The target was a bacterial toxin YdaT domain-containing protein, with this sequence: MKIKHEQIREAVIAWSELLVRPSMKPGGRKTPAAKISEAYFSLGLTDPQLHDDSHPDALARNTQKIFRWLESDTPAGIASIEQLLPAIEKSMPPLLLAKLHSYHSQTLRELITRKERIDSEVEALFGAMIALSERANDSGPAGNTVVH

The starting design was a minibinder of 93 residues: SGPTAEDKSRSPAELRQKMKHIRAILAETQGNIATVEAIQPVLDALYEKLKDENSDNLKEAIRLQKVAADLKADAKKFERDIIQKLKDIDGLL

The site was a long, mostly helical stretch of the target, running roughly from Leu95 to Ala136. Its middle offered a hydrophobic stripe of Leu111, Ile118, Val122, Leu125, Met129 and Leu132, bordered by charged residues such as Arg114, Lys115 and Glu121. The binder laid its second and third helices along this stripe. At one end, its first helix, the following loop and the start of its second helix met a more polar patch around the target's His101 and Ser105.

All structures and binding outcomes described here came from computation and were not measured. Each trial tested a substitution in the working design, meaning the best design up to that point.

## Trial 1: D81W

D81W, in the binder's third helix, left predicted binding essentially unchanged. Asp81 had formed a salt bridge with the target's Arg114, whereas tryptophan lay against the target's Leu111. Elsewhere in the binder, Asp74 took over the bridge, Lys77 no longer sat near the like charge of that arginine, and Ile25 reached target Leu111. These gains may have offset the loss. The starting sequence remained the working design.

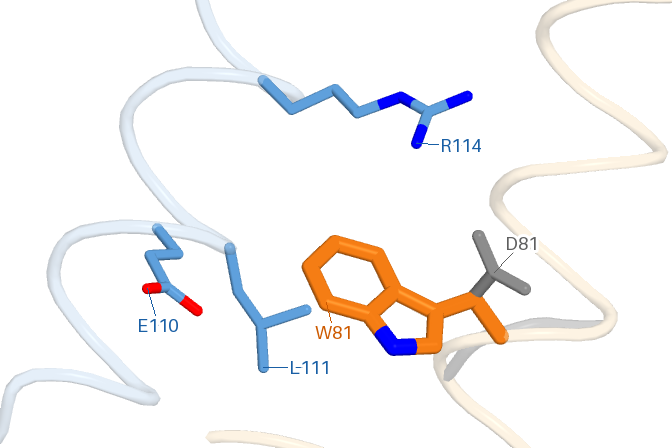
D81W is shown with the old side chain in gray, the new one in orange, and target residues Glu110, Leu111 and Arg114 in blue. The close-ups each come from a single predicted structure, whose polar contacts are dashed; some don't hold up in repeat predictions, and the text doesn't count them.

## Trial 2: Q17L

Predicted binding stayed about the same with Q17L, in the second helix. The binder's Gln17 had only grazed the target's Leu97 and His101, and leucine grazed His101 alone. A hydrophobic side chain generally pays off when it is buried, and this one probably covered too little surface to matter. Glutamine was retained.

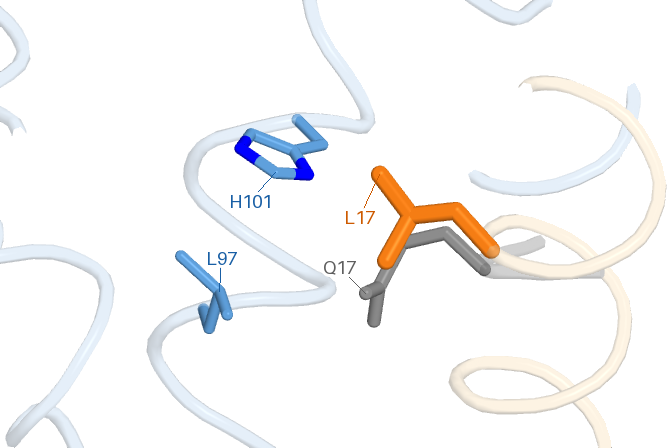
Q17L is shown beside the target's Leu97 and His101.

## Trial 3: E28G

E28G, further along the second helix, improved predicted binding. The binder's Glu28 had rested against the target's Leu95 and Lys115, which glycine hardly reached. Its neighbors, however, gained contacts: binder Ala24 settled against target Pro94, and binder Ile25 against target Leu111 and Ile112.

Glycine usually costs a helix some stability, so something presumably outweighed that cost. Removing a long side chain may have let the preceding turn sit more snugly on the target's hydrophobic surface. The substitution was carried into the working design.

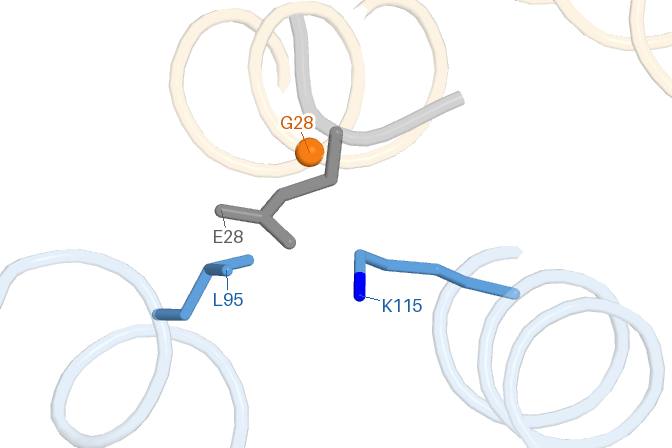
E28G is shown with the target's Leu95 and Lys115.

## Trial 4: I39M

With I39M, in the second helix, predicted binding showed no clear change. Methionine covered the target's Leu125, Phe126 and Met129, just as isoleucine had. Around target Leu125, the binder's Val67 gained contact while its Val36 and Ala68 lost it. The flexible side chain seemed to redistribute the hydrophobic packing without adding to it, and Ile39 stayed.

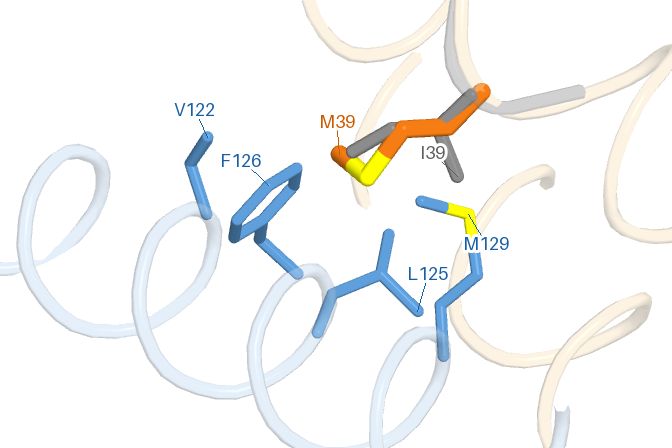
I39M is shown among target residues Val122, Leu125, Phe126 and Met129.

## Trial 5: L46H

L46H, late in the second helix, made little difference to predicted binding. Histidine preserved the leucine's contacts with the target's Leu132 and Ser133 and added a hydrogen bond to that serine. Meanwhile, binder Lys49 lost a hydrogen bond to target Asn137, and binder Leu50 came away from target Ala136. The gain and the losses plausibly canceled, and the substitution was not kept.

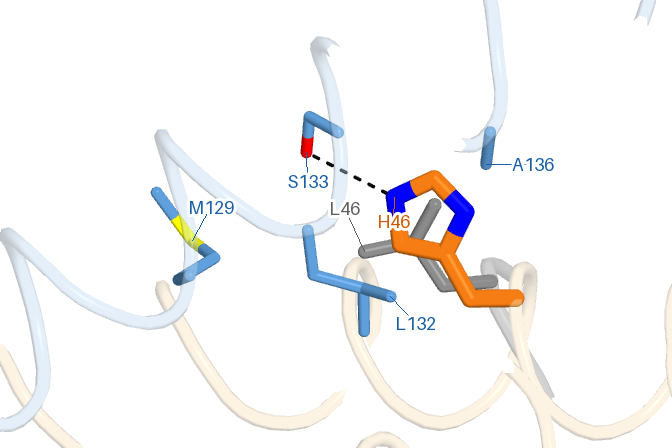
L46H is shown with the target's Met129, Leu132, Ser133 and Ala136.

## Trial 6: A75V

Predicted binding was about level after A75V, in the third helix. Alanine and valine both lay against the target's Ile118, so the added bulk found no new partner, and binder Val36 lost its contact with target Leu125. The working design kept Ala75.

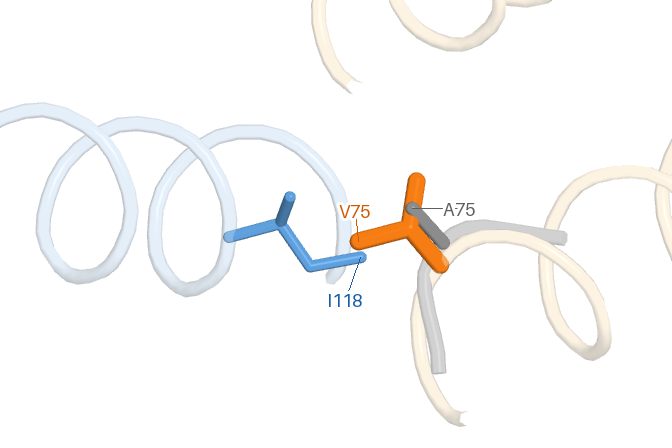
A75V is shown next to the target's Ile118.

## Trial 7: V42R

V42R, in the second helix, left predicted binding much as it was. Arginine leaned on the target's Met129 as valine had, although binder Val36 slipped off target Leu125. Arginine has a hydrocarbon stem beneath its charged tip, which may explain how it stood in for a hydrophobic residue. It was not carried forward.

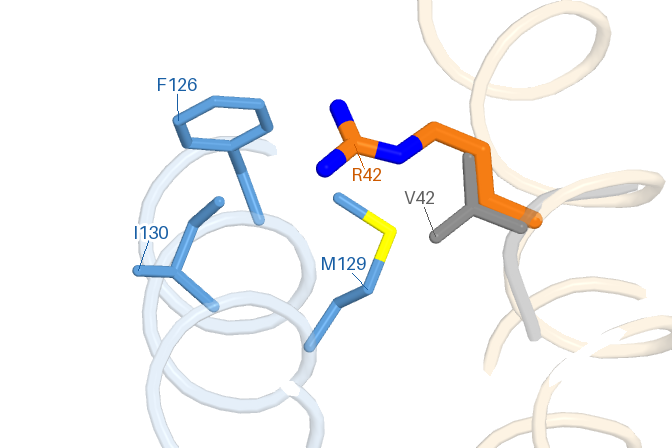
V42R is shown with target residues Phe126, Met129 and Ile130.

## Trial 8: V42L

At the same position, V42L also left predicted binding effectively unchanged. Leucine kept the contact with the target's Met129, but binder Ile39 lost its own contact with that methionine, and binder Val36 parted from target Leu125. With valine, arginine and leucine ranking alike, the position appeared tolerant of both size and charge. Val42 remained in the binder.

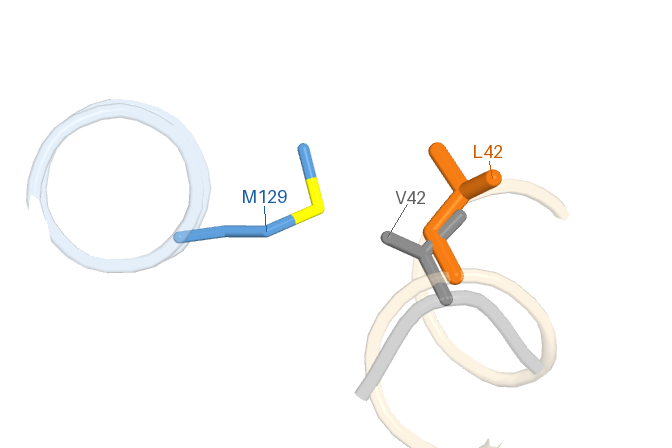
V42L is shown beside the target's Met129.

## Trial 9: K49H

Predicted binding held steady with K49H, near the end of the second helix. The binder's Lys49 had lain against the target's Ala136 and hydrogen-bonded to its Asn137, while histidine merely brushed Ala136. The lysine's bond was probably worth little, as is common where water can compete for polar groups. The working design was left as it was.

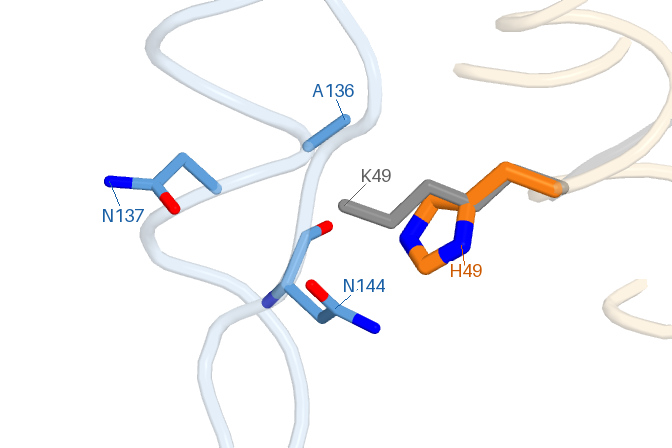
K49H is shown with the target's Ala136, Asn137 and Asn144.

## Trial 10: V67I

V67I, in the third helix, had no appreciable effect on predicted binding. Both side chains only skimmed the target's Leu125, and binder Val36 lost its packing against that residue. An extra methyl group was apparently too little to close the gap, and valine was kept.

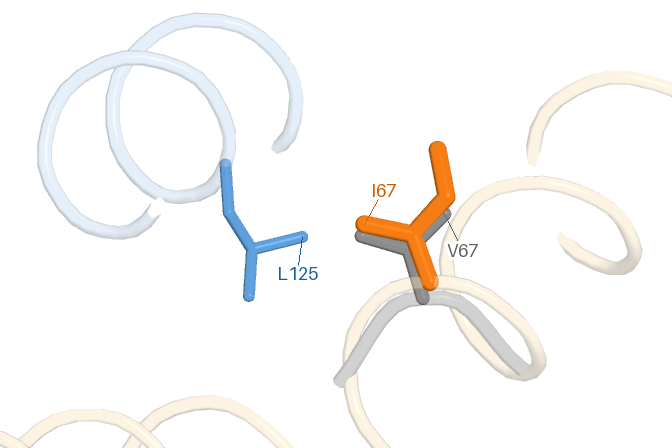
V67I is shown near the target's Leu125.

## Trial 11: E53R

The charge reversal E53R, in the loop between the second and third helices, left predicted binding about the same. The binder's Glu53 had no lasting contact with the target, and arginine made only glancing contact with target Gly140 and Thr145. The position likely lay too far out for its charge to count. The substitution was set aside.

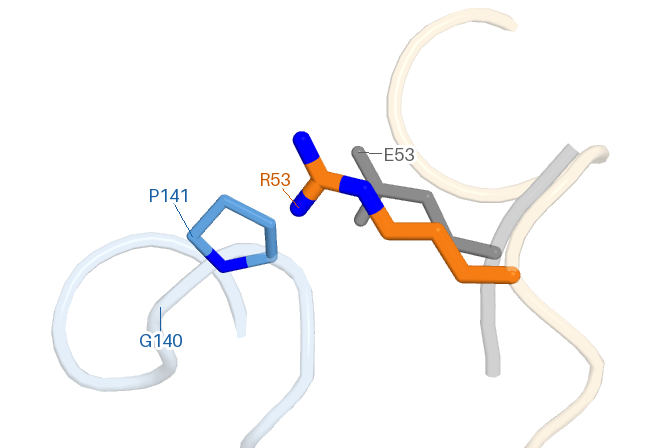
E53R is shown with target residues Gly140 and Pro141.

## Trial 12: L46N

Predicted binding was essentially unchanged by L46N. Like histidine before it, asparagine stayed against the target's Leu132 and Ser133 and hydrogen-bonded to the serine. Binder Asn57 also gained packing against target Arg135. A polar group must give up bonds to water to make one across an interface, which may be why neither polar replacement came out ahead. The binder retained Leu46.

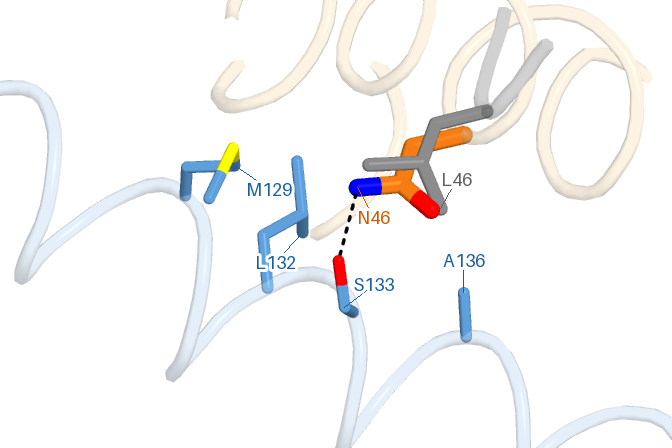
L46N is shown among the target's Met129, Leu132, Ser133 and Ala136.

## Trial 13: N57L

N57L, early in the third helix, produced no real shift in predicted binding. The binder's Asn57 had touched the target's Leu132 and hydrogen-bonded to its Arg135. Leucine gave up the bond and packed against both residues, in what looked like an even trade of polar for nonpolar contact. Asparagine stayed.

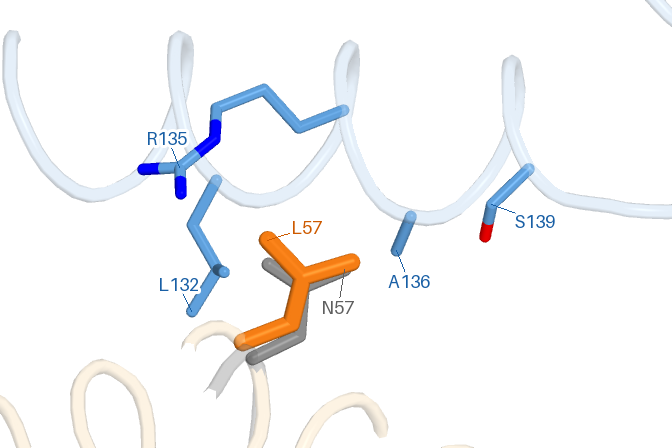
N57L is shown with target residues Leu132, Arg135, Ala136 and Ser139.

## Trial 14: A75L

With A75L, predicted binding again remained about level. Leucine met the target's Ile118, as alanine and valine had, while binder Asn32 lost its contact with that isoleucine. The larger side chain may simply have taken over surface that was already covered. It was not adopted.

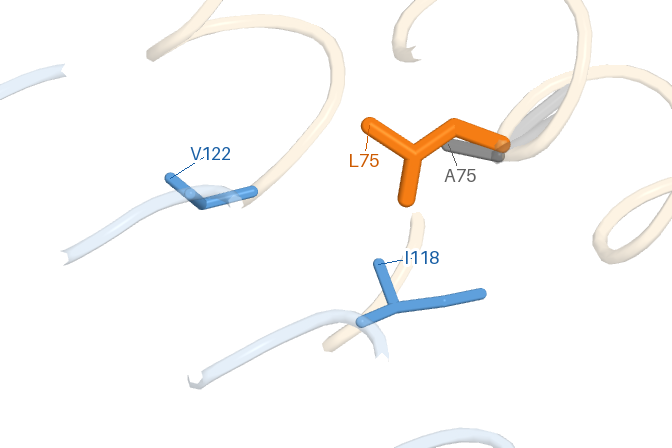
A75L is shown beside the target's Ile118 and Val122.

## Trial 15: G28Q

G28Q reduced predicted binding. Glutamine restored the packing against the target's Leu95 and Lys115 that glycine had given up, but binder Ala24 lost target Pro94 and binder Ile25 lost target Leu111.

Glutamine is about the size of glutamate but carries no charge. Since both ranked below glycine, bulk was a likelier problem at this position than negative charge. The working design kept Gly28.

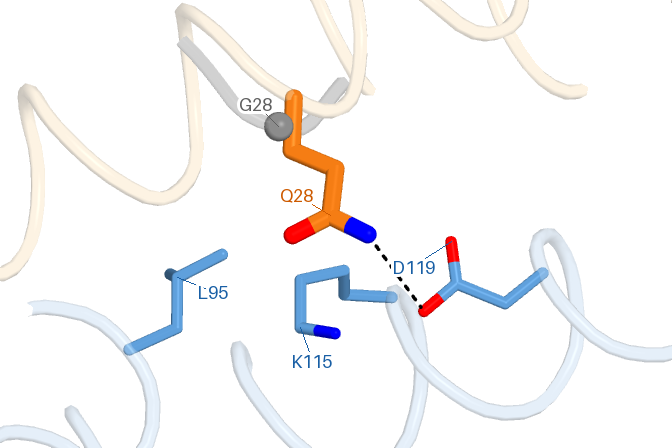
G28Q is shown with the target's Leu95, Lys115 and Asp119.

## Trial 16: R10N

Predicted binding was improved by R10N, in the loop after the first helix. The binder's Arg10 had hydrogen-bonded to the backbone of target His104, whereas asparagine made no persistent contact with the target. Nearby, binder Asp7 gained a hydrogen bond to target Thr107, and binder Lys18 exchanged its bond to target Ser105 for packing against that threonine.

The new residue's own contacts did not explain the gain. Removing the long arginine may have let this end of the binder settle differently on the polar patch. Asn10 joined Gly28 in the working design.

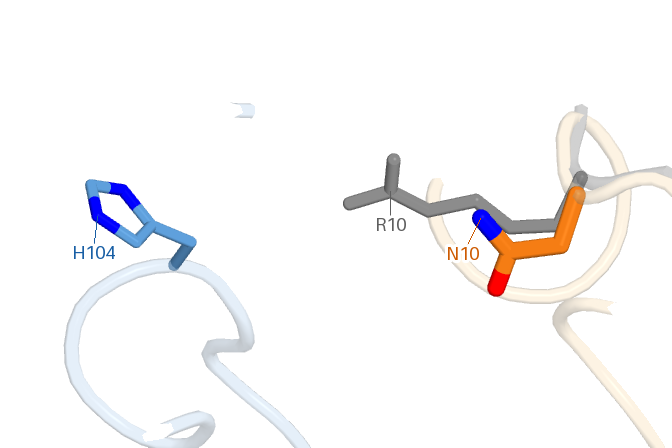
R10N is shown near the target's His104.

## Trial 17: H21D

H21D, in the second helix, improved predicted binding. Aspartate kept the histidine's packing against the target's Ala98, His101 and Leu108, along with a hydrogen bond to His101, but no longer lay against target Leu97. Binder Gln17 gained packing against target His101, and binder Ala24 lost contact with target Leu95.

The interface had not obviously grown, so the benefit may have come from the quality of the polar pairing. A carboxylate is a strong hydrogen-bond acceptor and could suit the target's histidine better than another imidazole, particularly if that histidine carries some positive charge. Asp21 was carried forward.

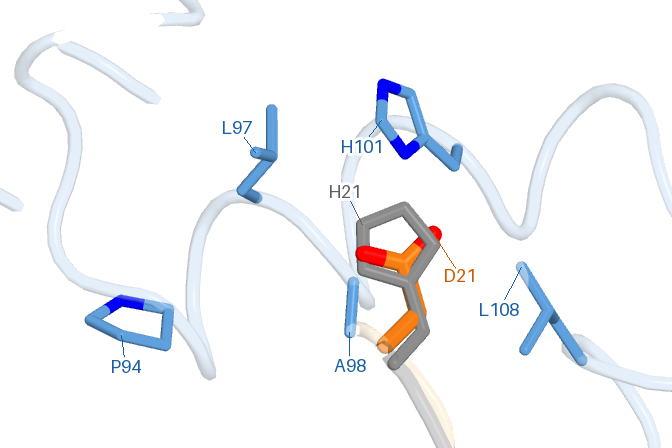
H21D is shown among target residues Pro94, Leu97, Ala98, His101 and Leu108.

## Trial 18: K76E

K76E, in the third helix, left predicted binding practically unchanged. Neither lysine nor glutamate kept up any contact with the target, so the reversed charge presumably had little to act on. The binder kept Lys76.

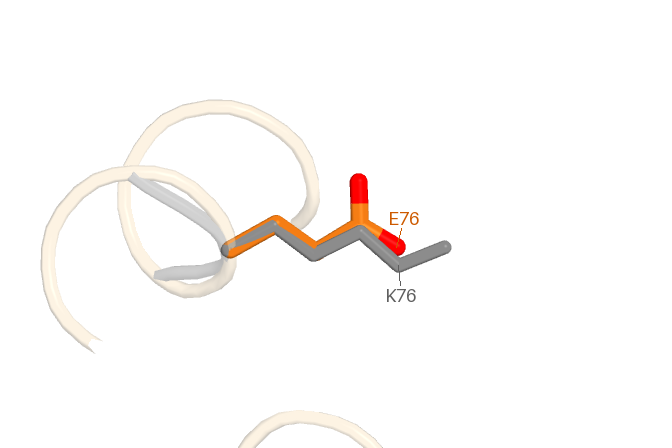
K76E is shown with no target residue close enough to be drawn.

## The final design

The best design overall carried R10N+H21D+E28G and had this sequence: SGPTAEDKSNSPAELRQKMKDIRAILAGTQGNIATVEAIQPVLDALYEKLKDENSDNLKEAIRLQKVAADLKADAKKFERDIIQKLKDIDGLL

Its predicted binding was greatly improved over that of the starting design, and its interface was modelled with confidence.

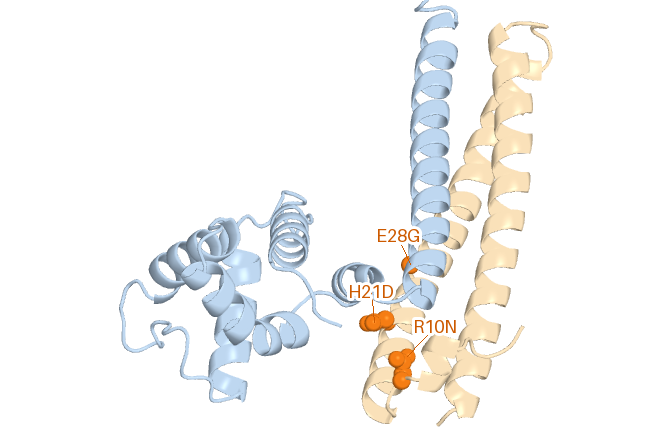
The whole final complex is shown with the target in pale blue, the binder in pale orange, and the side chains that differ from the start as orange spheres.

## What the predictions favored

The favored binder covered the target's hydrophobic stripe with nonpolar side chains. Binder Ile22, Ile25 and Phe78 gathered around target Leu111, binder Leu71 met target Val122, and binder Ile39, Leu43 and Leu64 covered the stretch from target Leu125 to Leu132. Along the edges, binder Glu6 and Asp7 hydrogen-bonded to the target's Ser105 to Thr107 segment, and binder Asn32 to target Asp119. Most of these positions were never varied, so their importance was inferred from modelled contacts.

The clearest preferences lay toward the His101 end of the site. The predictions favored glycine at binder position 28, aspartate at position 21 facing the target's histidine, and the shorter, neutral asparagine over arginine at loop position 10. They argued against a long side chain at position 28, whether charged or neutral, even though it touched more of the target itself. They gave no reward for extra bulk at binder positions 42, 67, 75 or 81, a new hydrogen bond from position 46, or reversed charges at positions 53 and 76.